Nanobody substitutions at a site on a Burkholderiaceae multi-sensor hybrid histidine kinase

The site on this Burkholderiaceae multi-sensor hybrid histidine kinase posed a mixed chemical problem. Aromatic and aliphatic side chains, which favor burial, lay beside acidic residues and loop backbone, which need polar partners once water is displaced. A nanobody (VHH) had to accommodate both. All structures and effects on binding described here were computed rather than measured.

Target sequence: MKTVLLVDDDPATIEAWTICMQEADCDVLCAYDGNAALALLAEHSVDIVVSDWMMPGLGGALLCQTMKNDNSLARIPFLMISGHPHPPAFVSYDGYLQKPVDMETLLSAVNRLCAAKTRPLY

Starting nanobody sequence: QVQLVESGGGLVQPGGSLRLSCAASRSLSDFDEAGWYRQAPGKERESVASHFIEGITGYADSVKGRFTISRDNAKNTVYLQMNSLKPEDTAVYYCTTADNREKKFSWGQGTQVTVSS

Predicted complex (target, then binder):
Amino acid sequence: MKTVLLVDDDPATIEAWTICMQEADCDVLCAYDGNAALALLAEHSVDIVVSDWMMPGLGGALLCQTMKNDNSLARIPFLMISGHPHPPAFVSYDGYLQKPVDMETLLSAVNRLCAAKTRPLY
Amino acid sequence: QVQLVESGGGLVQPGGSLRLSCAASRSLSDFDEAGWYRQAPGKERESVASHFIEGITGYADSVKGRFTISRDNAKNTVYLQMNSLKPEDTAVYYCTTADNREKKFSWGQGTQVTVSS
């Protein structure tokens, strides 16, 4: 069972994505800004972060940069969601989806990023 | 509700330098990010450089070491110093700001940079 951290300042978005992830048998943690997300990452084992870019306080770009610069968090896949087509150049997100995002596309991206390495079985 | 006006573009030979300026109609401290994007003919618009709160900056790999983003808060102006220019840098350059609270990403009208013999 995967633990997904959803980060978005819009409660309606969090509610919709939570239902989607729970129906796919994921455990869900929710944060409404990047600072709350970092607090949860310090307390919980998280398999993937799905985050909006433009949030008040600590936004998704700086959240991602903070995670990638921390050895304990850098391995966690980061899926950036944005109404803007091209987040800043130096941000090392692992995947990107442009809003509006349908639930099938979101689930497919989450599953792909969590399974990012495939090795042959012998 | 921010107006962004770019200037400083033009024609320059390879190896030359240009300094782009972007005057903002509001205080730059109102925005979480200011930056520069560019669009070359036939290509998608791409991020070139970003300047975040507290002086954090970032650059596209293709311009790192040659371009420097900076700002002057007293003048509400964002700059892009472009050195060692290459023909591949030919594009329309757009100044941008991000207001995360209002969820607004704003663009200037663009300034043409042409690097050619």

Residues were numbered sequentially along each chain, not by an antibody convention. Initially, the binder's CDR2 lay against target Ala61, Leu62 and Phe90, its CDR3 met target Asp9, Asp52 to Met55 and His84, and its framework reached target His86, Pro88 and Ala89. Each variant was built on and compared with the baseline, the best design up to that point.

1. Ser50Tyr, Ala98Leu and Lys103Arg together gave what was predicted to be a poorer binder than the baseline. No reliable bound arrangement emerged. In the baseline, Ser50 in CDR2 rested on target Phe90, while in CDR3 Ala98 grazed target Met54 and Lys103 formed salt bridges with target Asp9 and Asp52. Arginine kept the charge, but all three replacements were larger, so crowding was a possible cause.

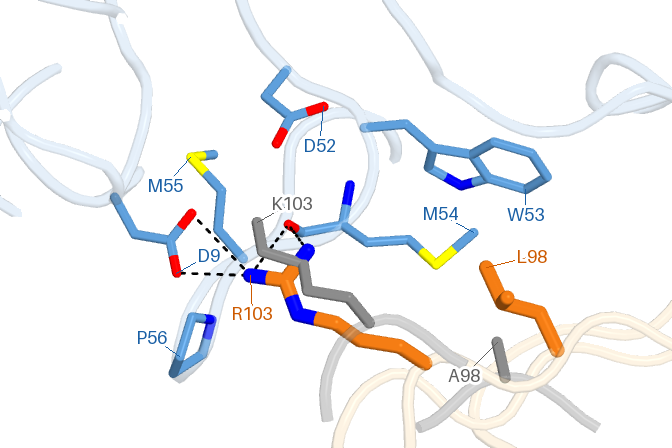
Lys103Arg and Ala98Leu near target Asp9, Asp52 and Met54, with old side chains in gray, new ones in orange and target residues in blue. Each close-up shows one of several predicted models, with close polar atoms joined by dashes; the discussion ignores those that don't recur across predictions.

2. For the variant with Glu33Lys, Thr57Ile and Ala98Pro, modelled binding was weaker than that of the baseline. Its position on the target was uncertain. Glu33 in CDR1 had lightly touched target Trp53 and Pro88, and Thr57 in CDR2 had made no steady contact. Either the charge reversal or a proline constraining the CDR3 backbone could have been responsible.

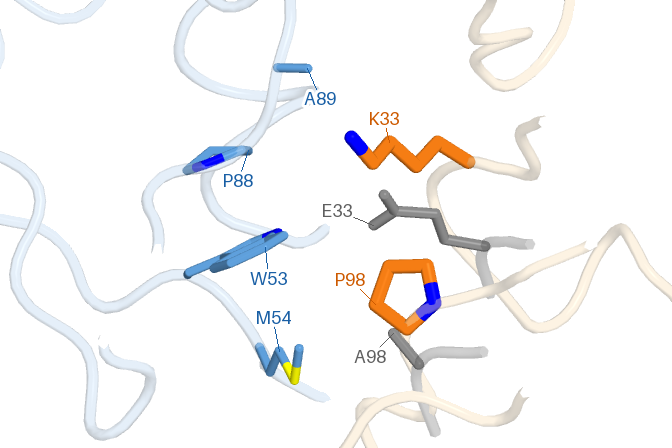
Glu33Lys and Ala98Pro near target Trp53, Met54 and Pro88.

3. The affinity of the Arg101Met and Lys103Glu variant was estimated to be lower than that of the baseline. Again, no dependable complex was obtained. Arg101 in CDR3 had only brushed target Pro56, whereas Lys103 had paired with two target aspartates and hydrogen-bonded to the backbone of target Met54. Repulsion between glutamate and those aspartates was a plausible explanation, though untested alone.

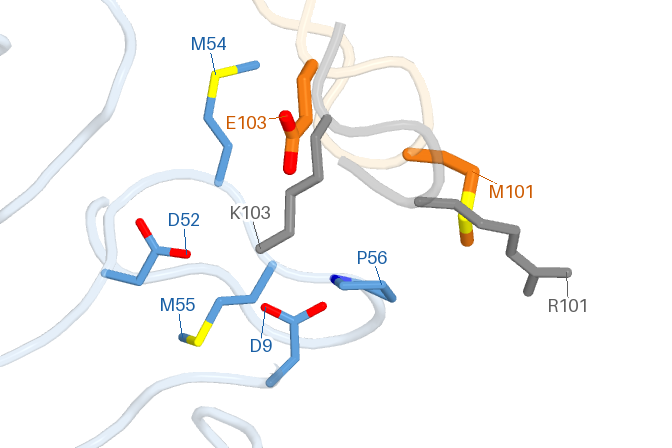
Lys103Glu and Arg101Met near target Asp9, Asp52 and Pro56.

4. Carrying Tyr59Ser and Asn100Phe, the binder formed a predicted interaction much stronger than that of the baseline. Both substitutions were carried forward. In CDR3, Phe100 kept the packing of Asn100 against target Met54 and Met55 but gave up its hydrogen bond to the Met55 backbone. Position 59 in CDR2 remained marginal to the interface. An aromatic ring probably suited this methionine-rich loop better than a small amide, although the two substitutions were not separated.

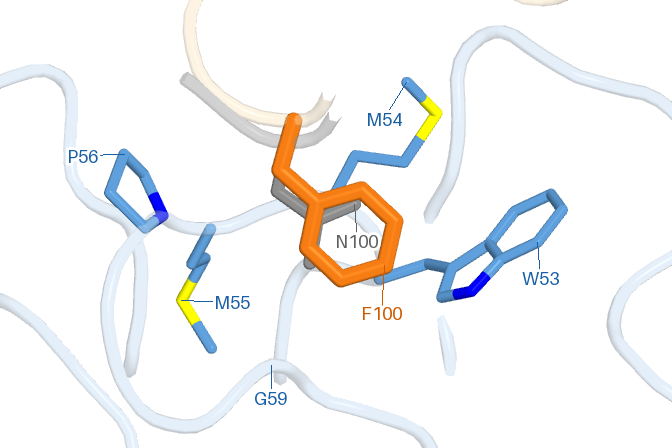
Asn100Phe beside target Met54, Met55 and Pro56.

5. Glu54Asn and Gly58Phe were introduced into CDR2, and the computed outcome was a decline in binding. Position 54 stayed in slight contact with target Leu62, while Phe58 packed against target Leu62, Gln65 and Phe90. However, binder Phe52 lost its contacts with target Pro88 and Phe90, and binder Ser47 lost Pro88. The added ring may have displaced existing packing instead of supplementing it.

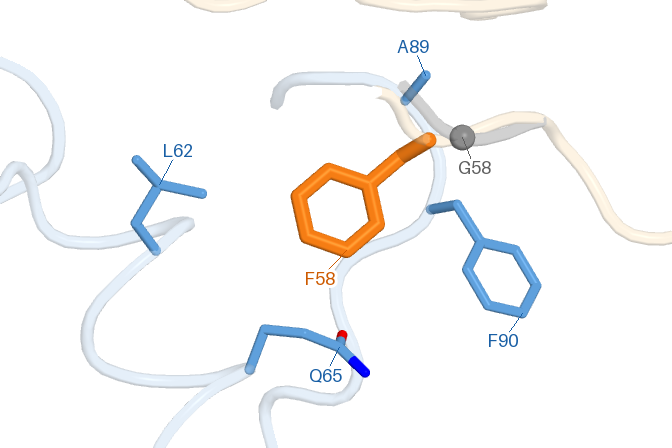
Gly58Phe beside target Leu62, Gln65 and Phe90.

6. Phe52Gly, Gly58Leu and Ala98Trp left the binder's predicted hold on the target far looser than the baseline's. The complex could not be modelled with confidence. Phe52 in CDR2 had covered target Ala61, Leu62, Pro88 and Phe90, a nonpolar patch that glycine had no side chain to fill. Added bulk at the two lightly contacting positions, 58 and 98, may also have contributed.

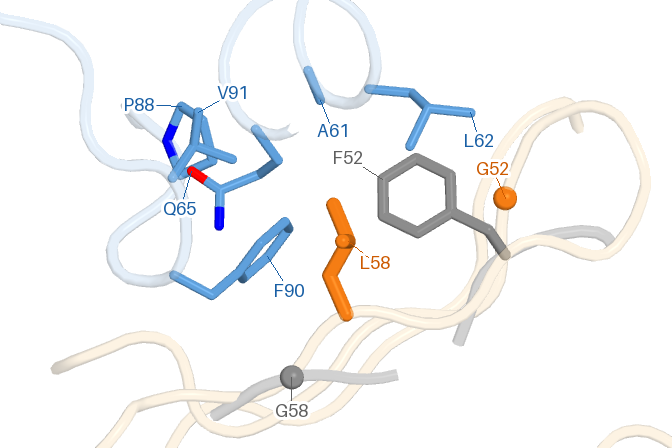
Phe52Gly and Gly58Leu near target Ala61, Leu62, Pro88 and Phe90.

7. Phe52Trp alone produced what was predicted to be a far better binder than the baseline. It was retained. The indole kept target Ala61, Leu62 and Phe90 and, while leaving Pro88, reached Gln65 and Val91, suggesting a fuller fit between these two helical segments. Binder Glu33 gained packing and a hydrogen bond with target Trp53, and framework Ser47 shifted its packing from target Ala89 to Phe90. Binder Lys103 lost its salt bridge to target Asp52, which was evidently dispensable.

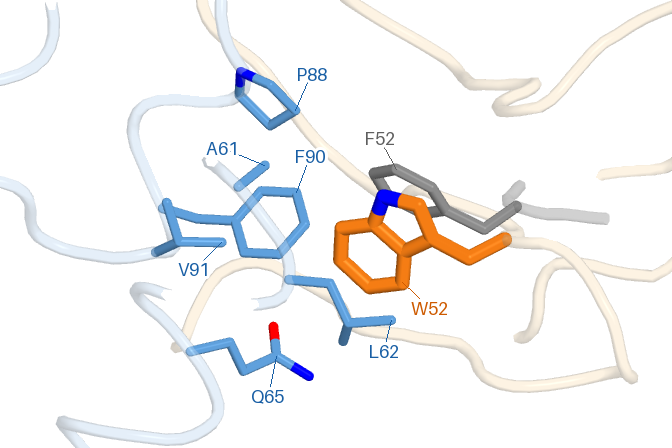
Phe52Trp among target Ala61, Leu62, Gln65, Phe90 and Val91.

8. With Ala34Leu, Ser59Tyr and Phe105Val, modelled binding was stronger than that of the baseline. This variant became the new baseline. Val105 in CDR3 still packed on target Trp53, Met54 and His84, but did not reach His86 as phenylalanine had. Binder Arg101 gained packing on target Pro56 and Lys103 on target Met54, so the smaller residue may have let CDR3 settle differently. Leu34 in CDR1 made no steady target contact, and the restored Tyr59 only grazed target Phe90. No single substitution could be credited.

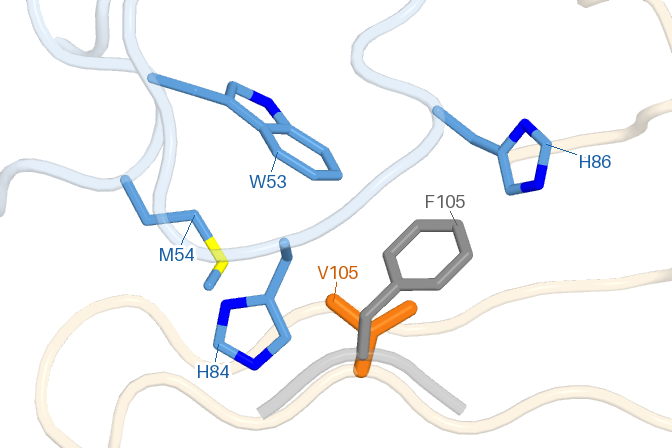
Phe105Val beside target Trp53, Met54, His84 and His86.

9. The affinity of the Trp52Phe revertant was estimated to be lower than that of the baseline. The smaller ring no longer reached target Gln65 or Val91, and binder Glu33 stopped packing on target Trp53 and Pro88. New contacts from binder Ile53 to target Leu62 and binder Phe100 to target Trp53 apparently did not compensate. This confirmed the preference for tryptophan in a second background.

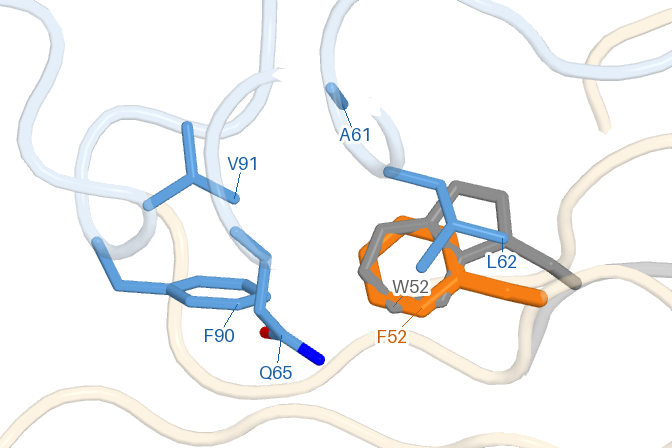
Trp52Phe among target Ala61, Leu62, Gln65, Phe90 and Val91.

10. Carrying Val105Gln, the binder formed a predicted interaction that roughly matched that of the baseline. Valine was kept. Glutamine retained target Trp53 but lost Met54 and His84, and binder Lys103 also ceased packing on target Met54. Those contacts therefore seemed to contribute little, and the position tolerated a polar side chain.

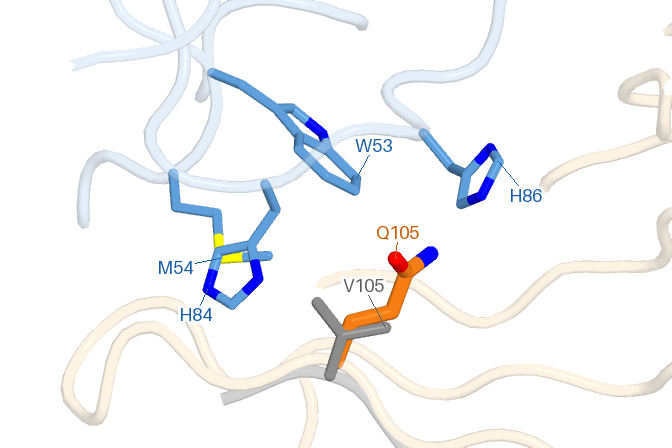
Val105Gln beside target Trp53, Met54 and His84.

11. Glu33Gln was introduced alone, and the computed outcome was a steep decline in binding. No trustworthy binding mode remained. Glu33 had hydrogen-bonded to target Trp53 and packed on Trp53 and Pro88. Because glutamine is nearly the same shape, the result pointed to the carboxylate, a stronger acceptor for an indole NH than an amide is. It agreed with the lysine in variant 2, although one hydrogen bond did not fully explain so large an effect.

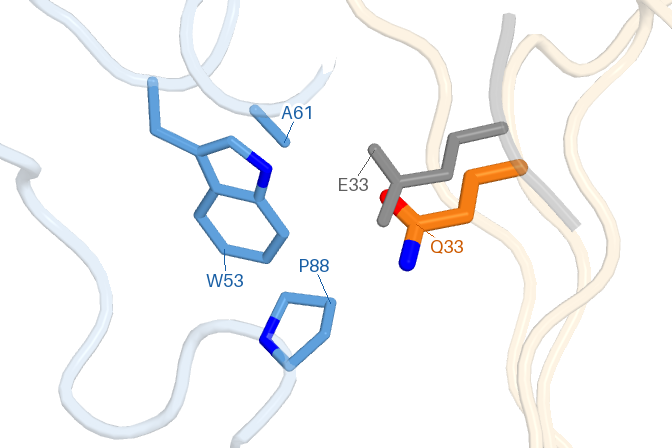
Glu33Gln beside target Trp53 and Pro88.

12. Ser50Ala, Ala98Thr and Arg101Asn left the binder's predicted hold on the target looser than the baseline's. Ala50 still contacted target Phe90, Asn101 still contacted target Pro56, and Thr98 now packed on target Met54. Elsewhere, binder Phe100 lost target Pro56, and binder Val105 lost target Met54 and His84. Since variant 10 had tolerated the latter losses, a disturbance of Phe100 was the likelier explanation, though its source was not isolated.

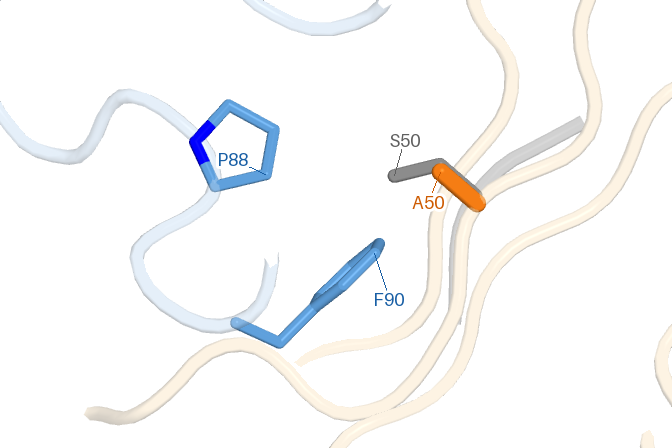
Ser50Ala near target Pro88 and Phe90.

13. Leu34Ala, Trp52Phe and Gly55Glu gave what was predicted to be a poorer binder than the baseline. Binder positions 34 and 55 made no steady target contact before or after substitution. The contact changes repeated those of variant 9, including the loss of target Gln65 and Val91, so removal of the indole probably sufficed to account for the result.

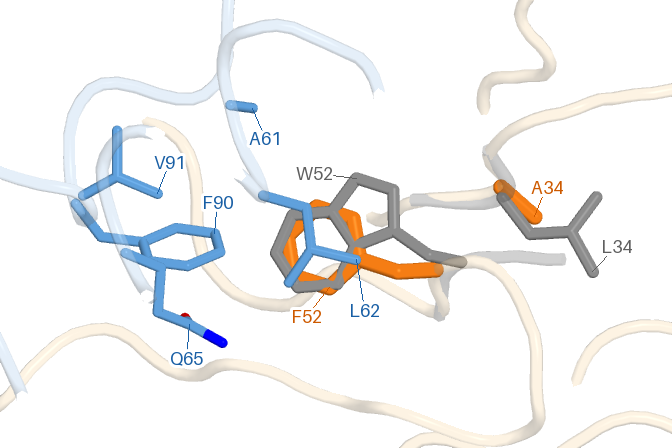
Trp52Phe and Leu34Ala, with target Leu62, Gln65, Phe90 and Val91.

14. For the variant with Glu54Gly, Phe100Asn and Val105Phe, modelled binding was much weaker than that of the baseline. Phe100 had spanned target Met54, Met55, Pro56 and Gly59, of which asparagine kept only Met54. Binder Gly54 lost target Leu62, Phe105 lost target His84, and Glu33 lost its hold on target Trp53 and Pro88. Despite a new hydrogen bond from framework Tyr37 to the backbone of target Pro87, the interface appeared weakened in several places at once.

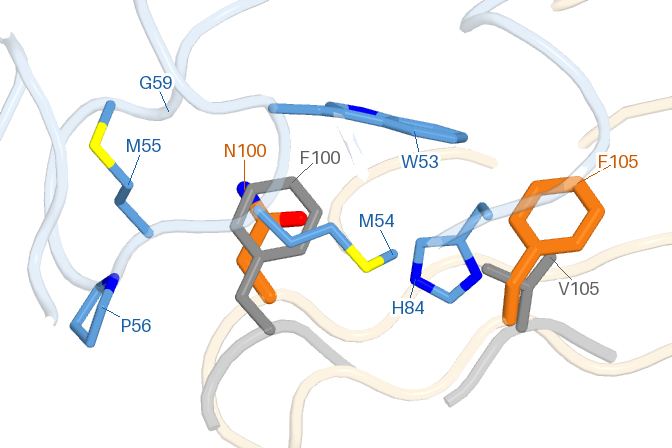
Phe100Asn and Val105Phe near target Trp53, Met54, Met55, Pro56 and His84.

15. The affinity of the Leu28Ile, Trp52Phe and Phe100His variant was estimated to be far below that of the baseline. Position 28 in CDR1 had no steady target contact, and Phe52 again fell short of target Gln65 and Val91. His100 hydrogen-bonded to the backbone of target Met55, as the original asparagine had, but packed only on Met54. The drop exceeded that for Trp52Phe alone, suggesting that a polar ring could not replace the broad nonpolar contact of Phe100.

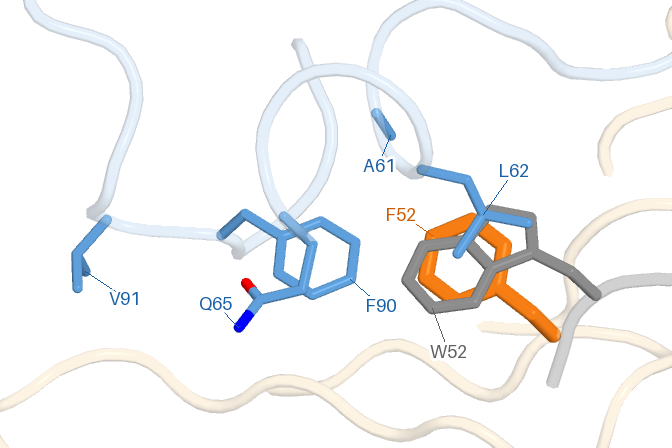
Trp52Phe with target Ala61, Leu62, Gln65, Phe90 and Val91.

16. Carrying Ile56Val and Phe100Leu, the binder formed a predicted interaction far weaker than that of the baseline. No credible complex was found. Ile56 in CDR2 had packed on target Leu62, and Phe100 on the target loop from Met54 to Gly59. Both replacements were nonpolar but smaller, so hydrophobicity alone seemed insufficient at one or both positions.

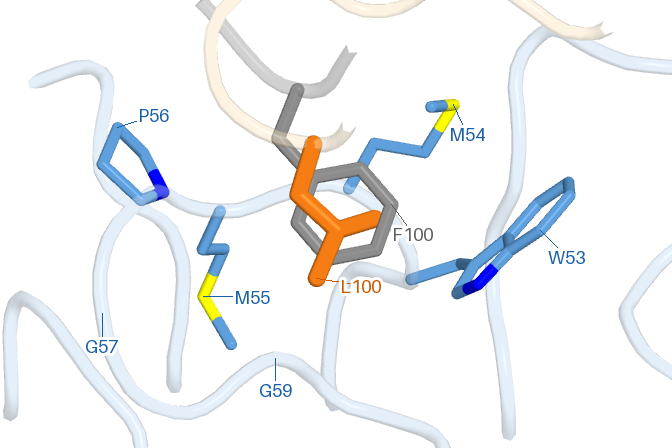
Phe100Leu beside target Met54, Met55, Pro56 and Gly59.

The best design overall was variant 8, which differed from the start by Ala34Leu, Phe52Trp, Asn100Phe and Phe105Val. Its interface was modelled with confidence, and it was predicted to bind far better than the starting nanobody.

Final nanobody sequence: QVQLVESGGGLVQPGGSLRLSCAASRSLSDFDELGWYRQAPGKERESVASHWIEGITGYADSVKGRFTISRDNAKNTVYLQMNSLKPEDTAVYYCTTADFREKKVSWGQGTQVTVSS

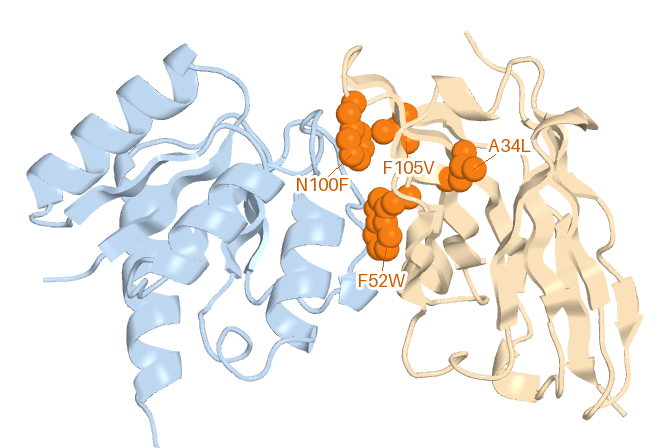
The whole final complex, with the target in pale blue, the binder in pale orange and side chains that differ from the start as orange spheres.

Taken together, the predictions favored two aromatic anchors and an acidic residue on the binder. Single substitutions supported tryptophan at position 52, against target Ala61, Leu62, Gln65, Phe90 and Val91, and glutamate at position 33, beside target Trp53. Phenylalanine at position 100, across target Met54, Met55, Pro56 and Gly59, was supported consistently, but only by combined changes. The favored design also kept Lys103 paired with target Asp9, Ile56 against target Leu62, and framework Tyr37, Ser47 and Trp107 along the target segment from His86 to Phe90. Position 105 accepted either valine or glutamine.

The predictions disfavored shrinking either anchor or removing the charge of Glu33. On weaker evidence, since these changes never came alone, they also argued against replacing Lys103 or Ser50 and against enlarging Gly58 or Ala98.